Reading a nanobody's interface on a Thorarchaeota lipoate–protein ligase, one variant at a time

The surface this nanobody covers is mostly helix, rich in acidic side chains, with small residues between them and a short loop alongside. It belongs to a lipoate–protein ligase from a Thorarchaeota archaeon, shown here as a sequence that may be one domain of the protein. Enzymes of this family attach lipoate to partner proteins.

Target sequence: MRHNAVEFPEVGIVHKSSYKVPGGKLIKVSLEVEDRQISRILITGDFFIHPESTLPEIEENLIGCTLDKDEITEVIQSSLDARNAYPVGFTASDMAHAILKAFD

Starting nanobody sequence: EVQLQESGGGLVQAGGSLRLSCAASGSISSFSVLGWYRQAPGKQREVVAVIFKNGIKIYVDSVKGRFTISRDNAKNTVYLQMNSLKPEDTAVYYCNVRRFSDEGYEEWGKGTLVTVSS

Modelled complex:
Amino acid sequence: MRHNAVEFPEVGIVHKSSYKVPGGKLIKVSLEVEDRQISRILITGDFFIHPESTLPEIEENLIGCTLDKDEITEVIQSSLDARNAYPVGFTASDMAHAILKAFD
Amino acid sequence: EVQLQESGGGLVQAGGSLRLSCAASGSISSFSVLGWYRQAPGKQREVVAVIFKNGIKIYVDSVKGRFTISRDNAKNTVYLQMNSLKPEDTAVYYCNVRRFSDEGYEEWGKGTLVTVSS
């Protein structure tokens, strides 16, 4: 679980979203884009991932991704699988949706 | 259709190294994700390493620092360099390719056995 206490220094244009997963939890996203690729990202909300260190790893693995739903979903899913992680309140597709919602 | 053929498996002593190759019958440059998975007897298949088209690599925790996934698009081949092998790495290793465009496309190799003796 990660709450809004994590800092995200804004050095450029920041895209933000807040997405309540149907039947699930709230996902908040702040990100920057450079050369049509994610350059910085912070994902917060009232969901859980076990082990908790999986979330910072997801954020790191998303750096360099294009703004493509399938690519983002697979990076998130592969990160979860690699940690044998147990997400609560969202799926990889839900998190990818929250990320792309920042550009609505 | 793409056919995948793994090679490079075998018997090796703990602490040893192996390099697995996965030769594809066609171009691999268009696939979104290339990967290595393994299945030990009586266990579920698990991810070992994946490499994305944009170069991102993801490894399962138990192999980080010991295994390296790579690709050679000119040779249509995916590699897994396995160093510092442990008995718990014993498994059948499978190559997998995925493309997300259209209806999606996924293909698996037939597997190559890696046995690590203590």

Residues are numbered sequentially along each chain, not by an antibody scheme. All structures and outcomes here are computed: they grade how good an interface looks to a model, and no experiment stands behind them.

In the starting model, CDR2 of the binder lies over the helix and loop. Binder F52 packs against target E74, V75 and S78; binder I58 against target N61 and S78. Binder N54 hydrogen-bonds to target E71 and, through its side chain, to the backbone of target G64. From CDR3, binder R98 forms a salt bridge with target E74, and F100 rests on target D70 and E74. Framework residues V47, V60, D61 and K64 complete the edge, with K64 paired to target E57 and D61 to target R83. Each variant below is made on the running best, which at first is this starting design.

Tell me if V50→L compromises binding. V50 is a CDR2 residue of the binder that only grazes target S78, and leucine is a slightly larger greasy side chain.
Result: No, predicted binding is intact, about level with the running best, which stays as it was. L50 lightly touches target E74 and S78. Binder N54 now packs on target G64 but loses its hydrogen bond to E71, while I56 packs on N61. These gains and losses may roughly cancel.

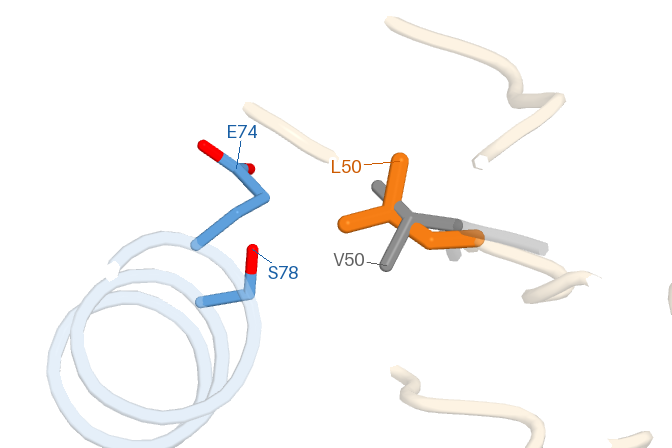
Close-up of V50→L in the binder, with the old side chain gray, the new one orange, and target residues E74 and S78 blue. The close-ups each come from a single predicted structure, whose polar contacts are dashed; the text follows the consensus of the predictions, so the two can differ.

Does F52→L + R98→S + F100→Y weaken the interaction between the binder and the target? F52 packs on target E74, V75 and S78, R98 holds its salt bridge with target E74, and F100 lies on D70 and E74.
Result: Yes, it is predicted to weaken the interaction greatly, and the running best is kept. The model gives no reliable placement for the new side chains. Serine cannot replace arginine's positive charge, which may contribute, but three mutations arrived together and the blame cannot be divided.

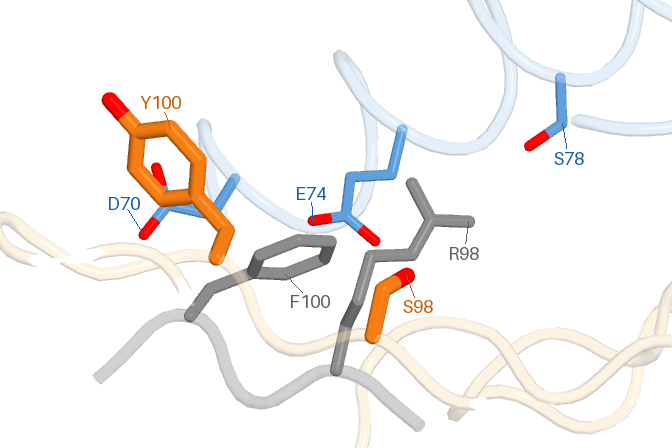
Close-up of F100→Y and R98→S beside target residues D70, E74 and S78.

Can I order I56→L + I58→R + R98→M without worrying about losing binding? In CDR2, I56 makes light contact with target N61, I63 and C65, and I58 packs on N61 and S78. In CDR3, R98 pairs with target E74.
Result: No, binding likely drops, and by a wide margin in the prediction. The running best is unchanged. There is no dependable pose to read. The set moves a positive charge from position 98 to position 58, which may leave target E74 unpaired, though no single mutation can be held responsible.

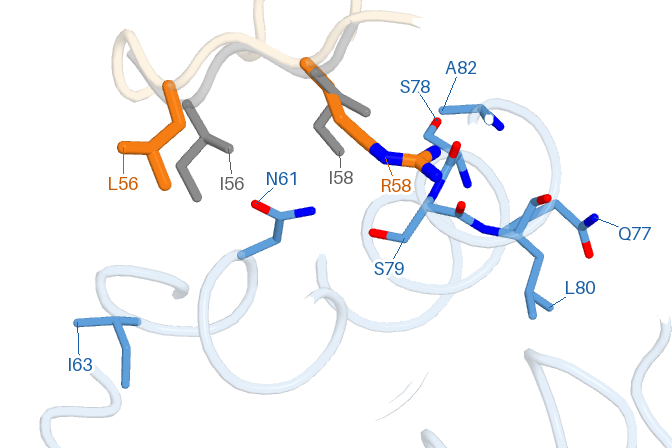
Close-up of I58→R and I56→L laid onto the earlier design's pose, with target residues including N61, I63, S78 and A82.

Tell me if F100→L + S101→G + G104→P compromises binding. All three sit in CDR3. F100 packs on target D70 and E74, while S101 and G104 have no steady contact with the target.
Result: It doesn't; it strengthens the predicted interface, and L100, G101 and P104 all pass into the new running best. L100 still packs on target D70 and E74, G101 lightly touches D70, and P104 stays clear of the target. The contacts hardly change, so they do not explain the gain or say which mutation earns it.

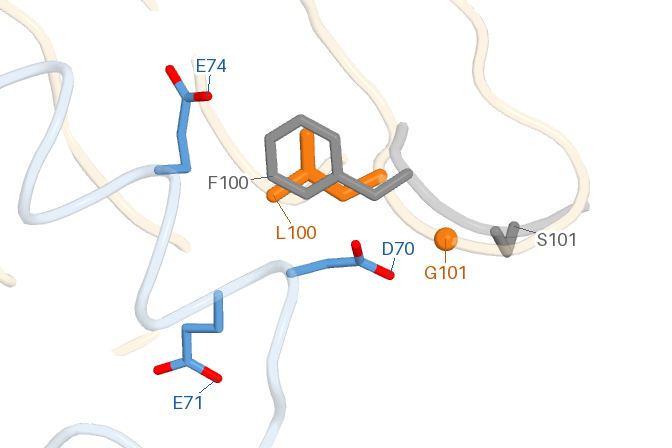
Close-up of F100→L and S101→G beside target residues D70, E71 and E74.

Does F52→Y + N54→L + I58→G weaken the interaction between the binder and the target? These CDR2 residues meet target E74, V75 and S78 (F52), G64 and E71 (N54), and N61 and S78 (I58).
Result: Yes, the predicted interaction is far weaker, and the running best stands. No trustworthy contacts can be read for the replacements. Leucine cannot make N54's side-chain hydrogen bonds and glycine has no side chain to pack, so either loss may matter. The separate effects remain unknown.

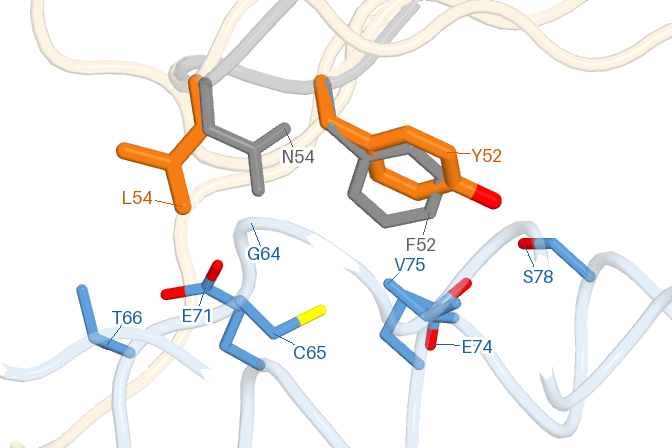
Close-up of F52→Y and N54→L laid onto the earlier design's pose, with target residues including G64, E71, E74 and S78.

Can I order F52→E + N54→L + R98→Y without worrying about losing binding? F52 packs on target E74, V75 and S78, N54 hydrogen-bonds to E71 and the backbone of G64, and R98 forms the salt bridge with E74.
Result: No, binding likely drops steeply, according to the model, and the running best does not move. The new side chains have no clear pose. Together the mutations add a negative charge and remove a positive one near an acidic surface, a plausible cause of trouble, but the three effects are not separated.

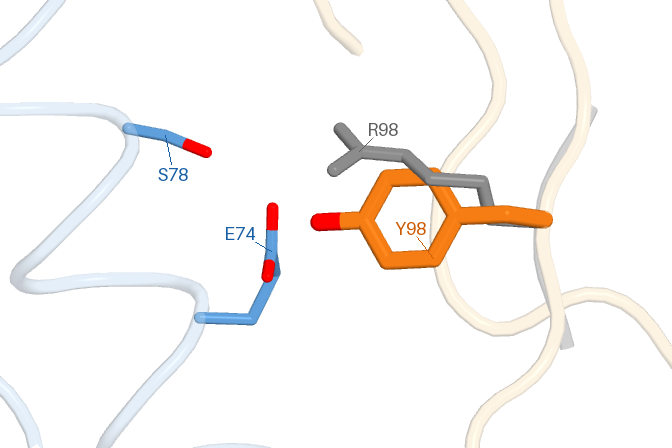
Close-up of R98→Y laid onto the earlier design's pose, beside target residues E74 and S78.

Tell me if R98→N compromises binding. This is a lone CDR3 mutation: arginine, with its salt bridge to target E74, gives way to a shorter, neutral, polar residue.
Result: Yes, predicted binding is badly compromised, and R98 stays in the running best. N98 has no steady contact with the target, and a new contact between binder I58 and target V75 does not make up for it. The likely reason is the lost charge pairing with E74.

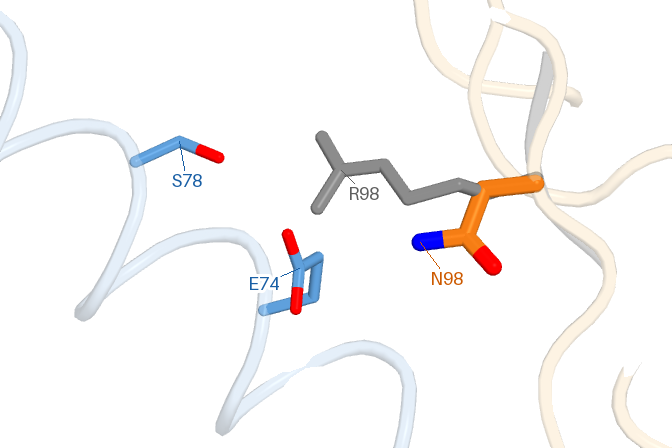
Close-up of R98→N beside target residues E74 and S78.

Does K57→Q + I58→Y + L100→W weaken the interaction between the binder and the target? K57 just grazes target N61, I58 packs on N61 and S78, and L100 packs on D70 and E74.
Result: Yes, the predicted weakening is large, and the running best is retained. No confident contacts emerge. Tyrosine and tryptophan are bulkier than the residues they replace and may fit poorly, but the combination does not show which change does the harm.

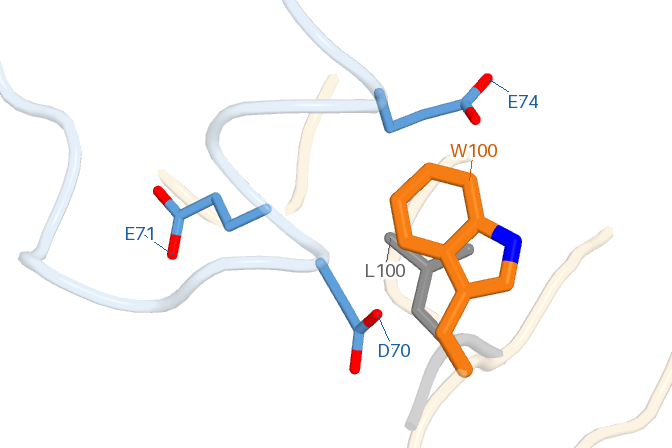
Close-up of L100→W laid onto the earlier design's pose, beside target residues D70, E71 and E74.

Can I order N54→K + I56→K + R98→N without worrying about losing binding? N54 hydrogen-bonds to target E71 and the G64 backbone, I56 lightly touches N61, I63 and C65, and R98 pairs with E74.
Result: No, binding likely drops far below the running best, which remains in place. Yet the new lysines find partners: K54 forms a salt bridge with target E71 and a hydrogen bond to T66, and K56 packs on N61 and V75 and hydrogen-bonds to the backbone of N61 and to I63. N98 has no steady contact. Since R98→N alone was already predicted to be very damaging, the lost pairing with E74 probably weighs heavily here too.

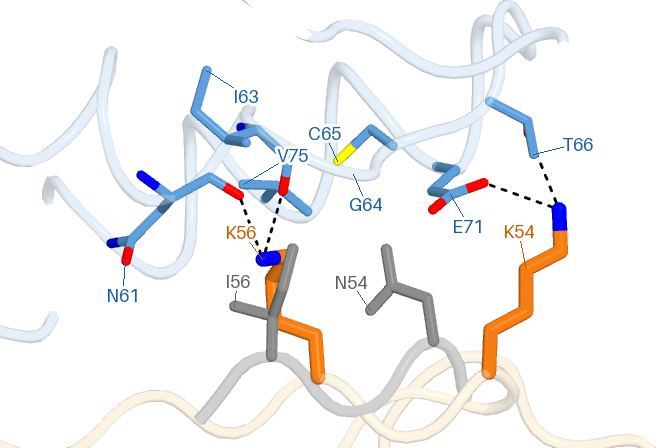
Close-up of I56→K and N54→K with target residues including N61, I63, G64, T66 and E71.

Tell me if V50→I + I58→R + G101→K compromises binding. V50 lightly touches target S78, I58 packs on N61 and S78, and G101 brushes D70.
Result: Yes, predicted binding is severely compromised, so the running best is unaltered. The pose is too uncertain to read. Arginine puts a charge where a greasy side chain had packed, a possible cause, though the other two mutations cannot be cleared.

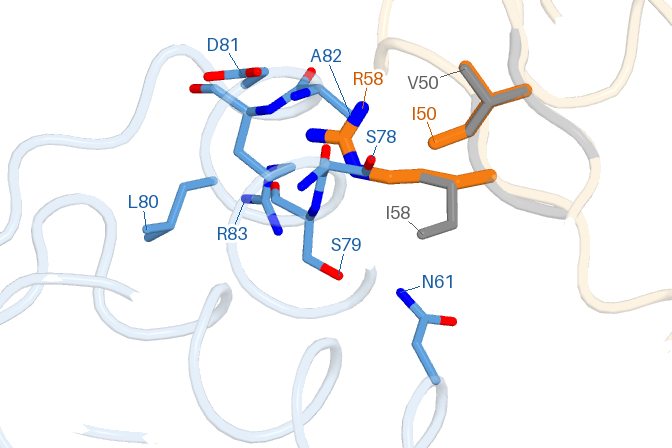
Close-up of I58→R and V50→I laid onto the earlier design's pose, with target residues including N61, S78, D81 and A82.

Does N54→S + I58→L + Y59→H weaken the interaction between the binder and the target? N54 hydrogen-bonds to target E71 and the G64 backbone, I58 packs on N61 and S78, and Y59 grazes A82.
Result: Yes, it weakens the predicted interaction severely, and the running best holds. S54 keeps the hydrogen bond to target E71, and L58 packs on N61, S78 and S79. H59 has no steady contact, and binder V47 loses its packing on D81. With so many contacts surviving, they do not account for the size of the drop.

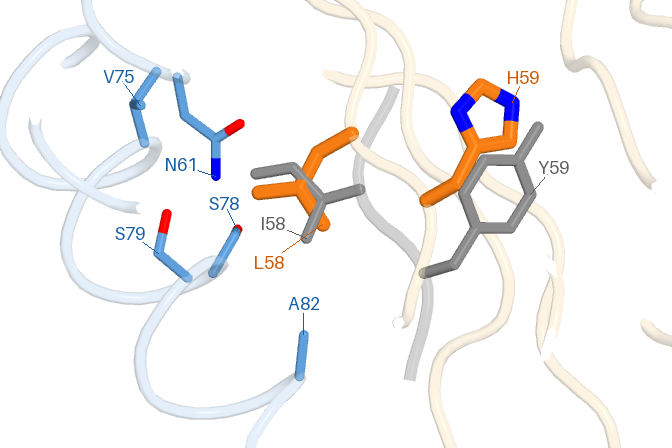
Close-up of I58→L and Y59→H with target residues N61, V75, S78, S79 and A82.

Can I order I58→A without worrying about losing binding? Only one CDR2 side chain changes, the isoleucine that packs on target N61 and S78. Alanine is also nonpolar but much smaller.
Result: No, binding likely drops sharply in the model's view, and I58 is kept. A58 has no dependable pose, so its contacts are unknown. The probable reason is size: alanine offers less surface to pack against the target.

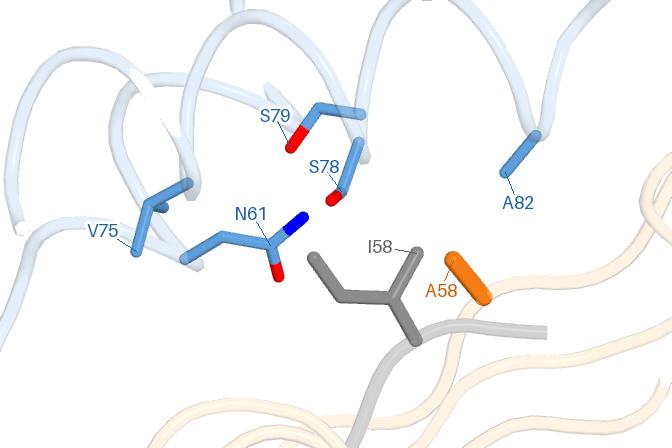
Close-up of I58→A with target residues N61, V75, S78, S79 and A82.

Tell me if V50→L + F52→K + I56→N compromises binding. V50 barely meets target S78, F52 packs on E74, V75 and S78, and I56 lightly touches N61, I63 and C65.
Result: Yes, predicted binding is strongly compromised, and nothing is carried forward. The new side chains cannot be placed confidently. V50→L alone was nearly neutral on the starting design, so suspicion leans towards losing the aromatic F52 or the greasy I56, without settling between them.

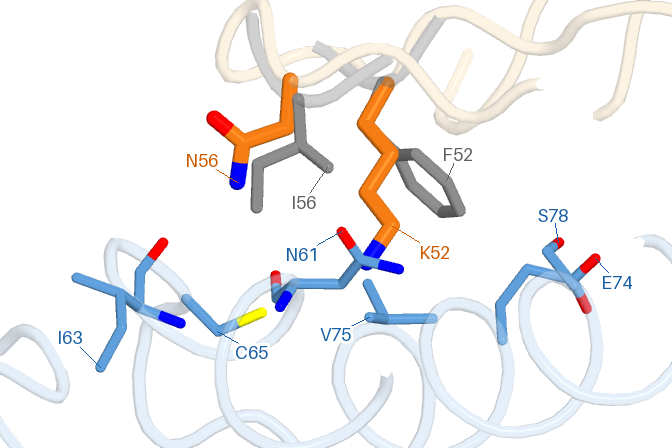
Close-up of F52→K and I56→N laid onto the earlier design's pose, with target residues including N61, C65, E74 and S78.

Does I56→T weaken the interaction between the binder and the target? I56, in CDR2, makes only light contact with target N61, I63 and C65. Threonine is smaller and carries a hydroxyl.
Result: No, the interaction tightens in the prediction, and T56 joins the running best. T56 now packs on target N61. A partly polar side chain may suit that polar neighbor better, though this is only an inference.

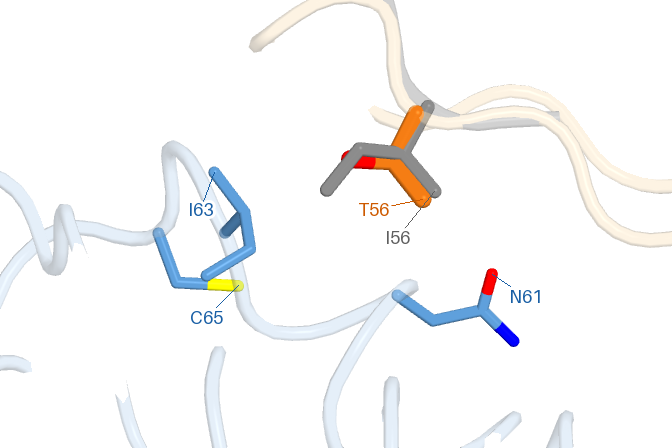
Close-up of I56→T beside target residues N61, I63 and C65.

Can I order V33→L + V50→I + T56→S without worrying about losing binding? V33, in CDR1, grazes target E74, V50 grazes S78, and T56 packs on N61.
Result: No, binding likely drops a great deal, as modelled, and T56 remains in the running best. No reliable contacts are available. All three swaps are chemically mild, so neither the contacts nor simple chemistry explains so large a loss.

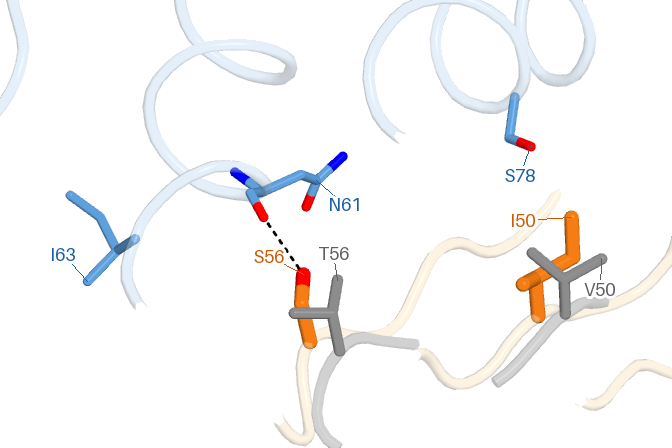
Close-up of T56→S and V50→I beside target residues N61, I63 and S78.

Tell me if N54→S compromises binding. N54 hydrogen-bonds to target E71 and, through its side chain, to the backbone of G64. Serine is shorter but still polar.
Result: No, predicted binding is intact, about equal to the running best, which keeps N54. S54 only lightly touches target G64, C65 and E71. Meanwhile, the T56 side chain gains a hydrogen bond to the backbone of N61, and I58 packs on S79, which may offset the loss.

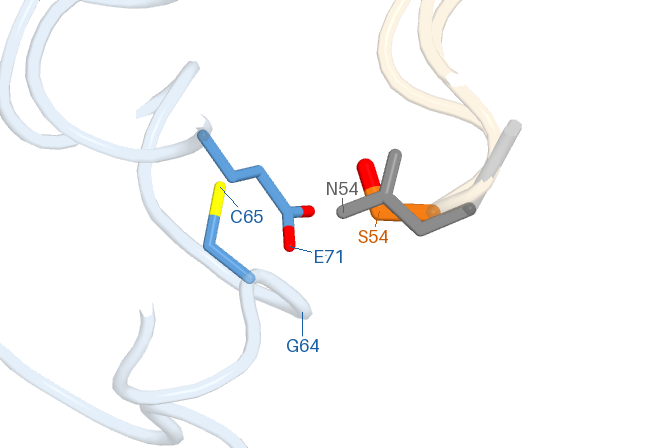
Close-up of N54→S beside target residues G64, C65 and E71.

Does N54→S + T56→I + K57→I weaken the interaction between the binder and the target? N54 has its hydrogen bonds to target E71 and G64, T56 packs on N61, and K57 barely reaches N61.
Result: No, the interaction tightens, by prediction, and S54, I56 and I57 enter the running best. S54 hydrogen-bonds to target E71, I56 packs on G64, C65 and V75, and I57 still only grazes N61. Greasy contact at position 56 may help, but the three changes act together. Position 56 also depends on its surroundings, since leaving isoleucine helped earlier and returning to it is part of a gain here.

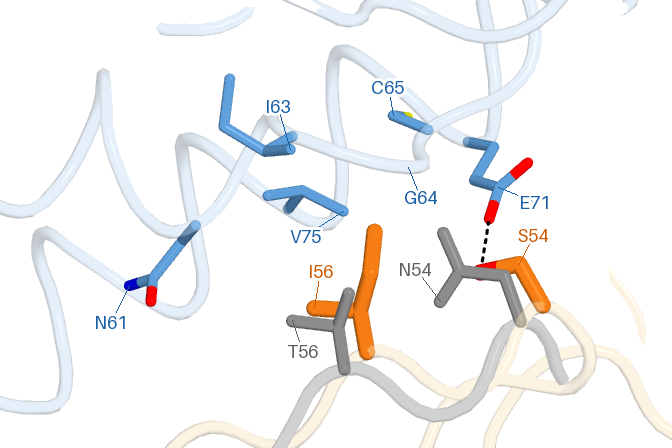
Close-up of T56→I and N54→S with target residues including N61, G64, C65, E71 and V75.

Can I order S54→M without worrying about losing binding? S54 hydrogen-bonds to target E71. Methionine is longer and cannot make that side-chain hydrogen bond.
Result: Yes, binding should hold steady, with a prediction about level with the running best, which keeps S54. M54 packs on target C65 and E71, and binder F52 regains contact with S78, while I58 loses V75. Packing may compensate for the missing hydrogen bond.

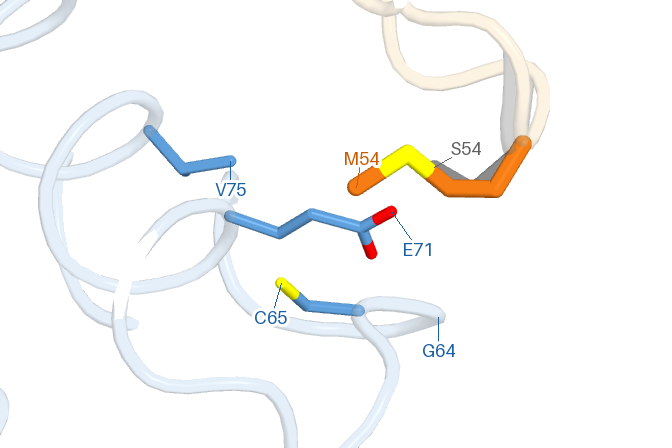
Close-up of S54→M beside target residues G64, C65, E71 and V75.

The overall best is therefore the variant with S54, I56 and I57 in CDR2 and L100, G101 and P104 in CDR3. It is predicted to be far better than the starting design.

Final nanobody sequence: EVQLQESGGGLVQAGGSLRLSCAASGSISSFSVLGWYRQAPGKQREVVAVIFKSGIIIYVDSVKGRFTISRDNAKNTVYLQMNSLKPEDTAVYYCNVRRLGDEPYEEWGKGTLVTVSS

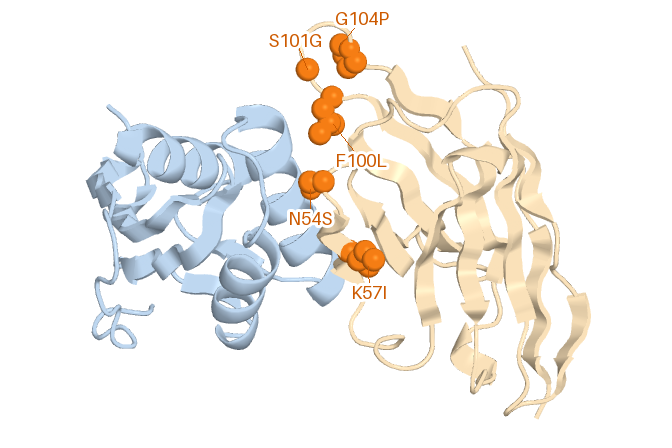
The whole final complex, with the target pale blue, the binder pale orange, and side chains that differ from the start shown as orange spheres.

What does this target want from a binder? The predictions favor a positive charge at binder position 98, facing target E74. Every replacement tried there was neutral and fared far worse, including asparagine on its own. They also favor isoleucine at 58, against target N61, V75 and S78: alanine alone was very damaging, and glycine, leucine, tyrosine and arginine all appeared in failing combinations.

F52 looks worth keeping against E74 and V75, but with more doubt, because it was never changed alone. Position 54 is more forgiving: asparagine, serine and methionine can serve, by hydrogen bonding or packing near E71. Position 56 accepts threonine or isoleucine depending on its neighbors. At 100, leucine packs well on D70 and E74, though its own share of the gain is unproven. The framework contacts from V47, V60, D61 and K64 were never varied, so keeping them is simply the cautious choice.

Avoid giving up the charge at 98 or shrinking the side chain at 58, and do not expect new salt bridges elsewhere to make up for a missing R98.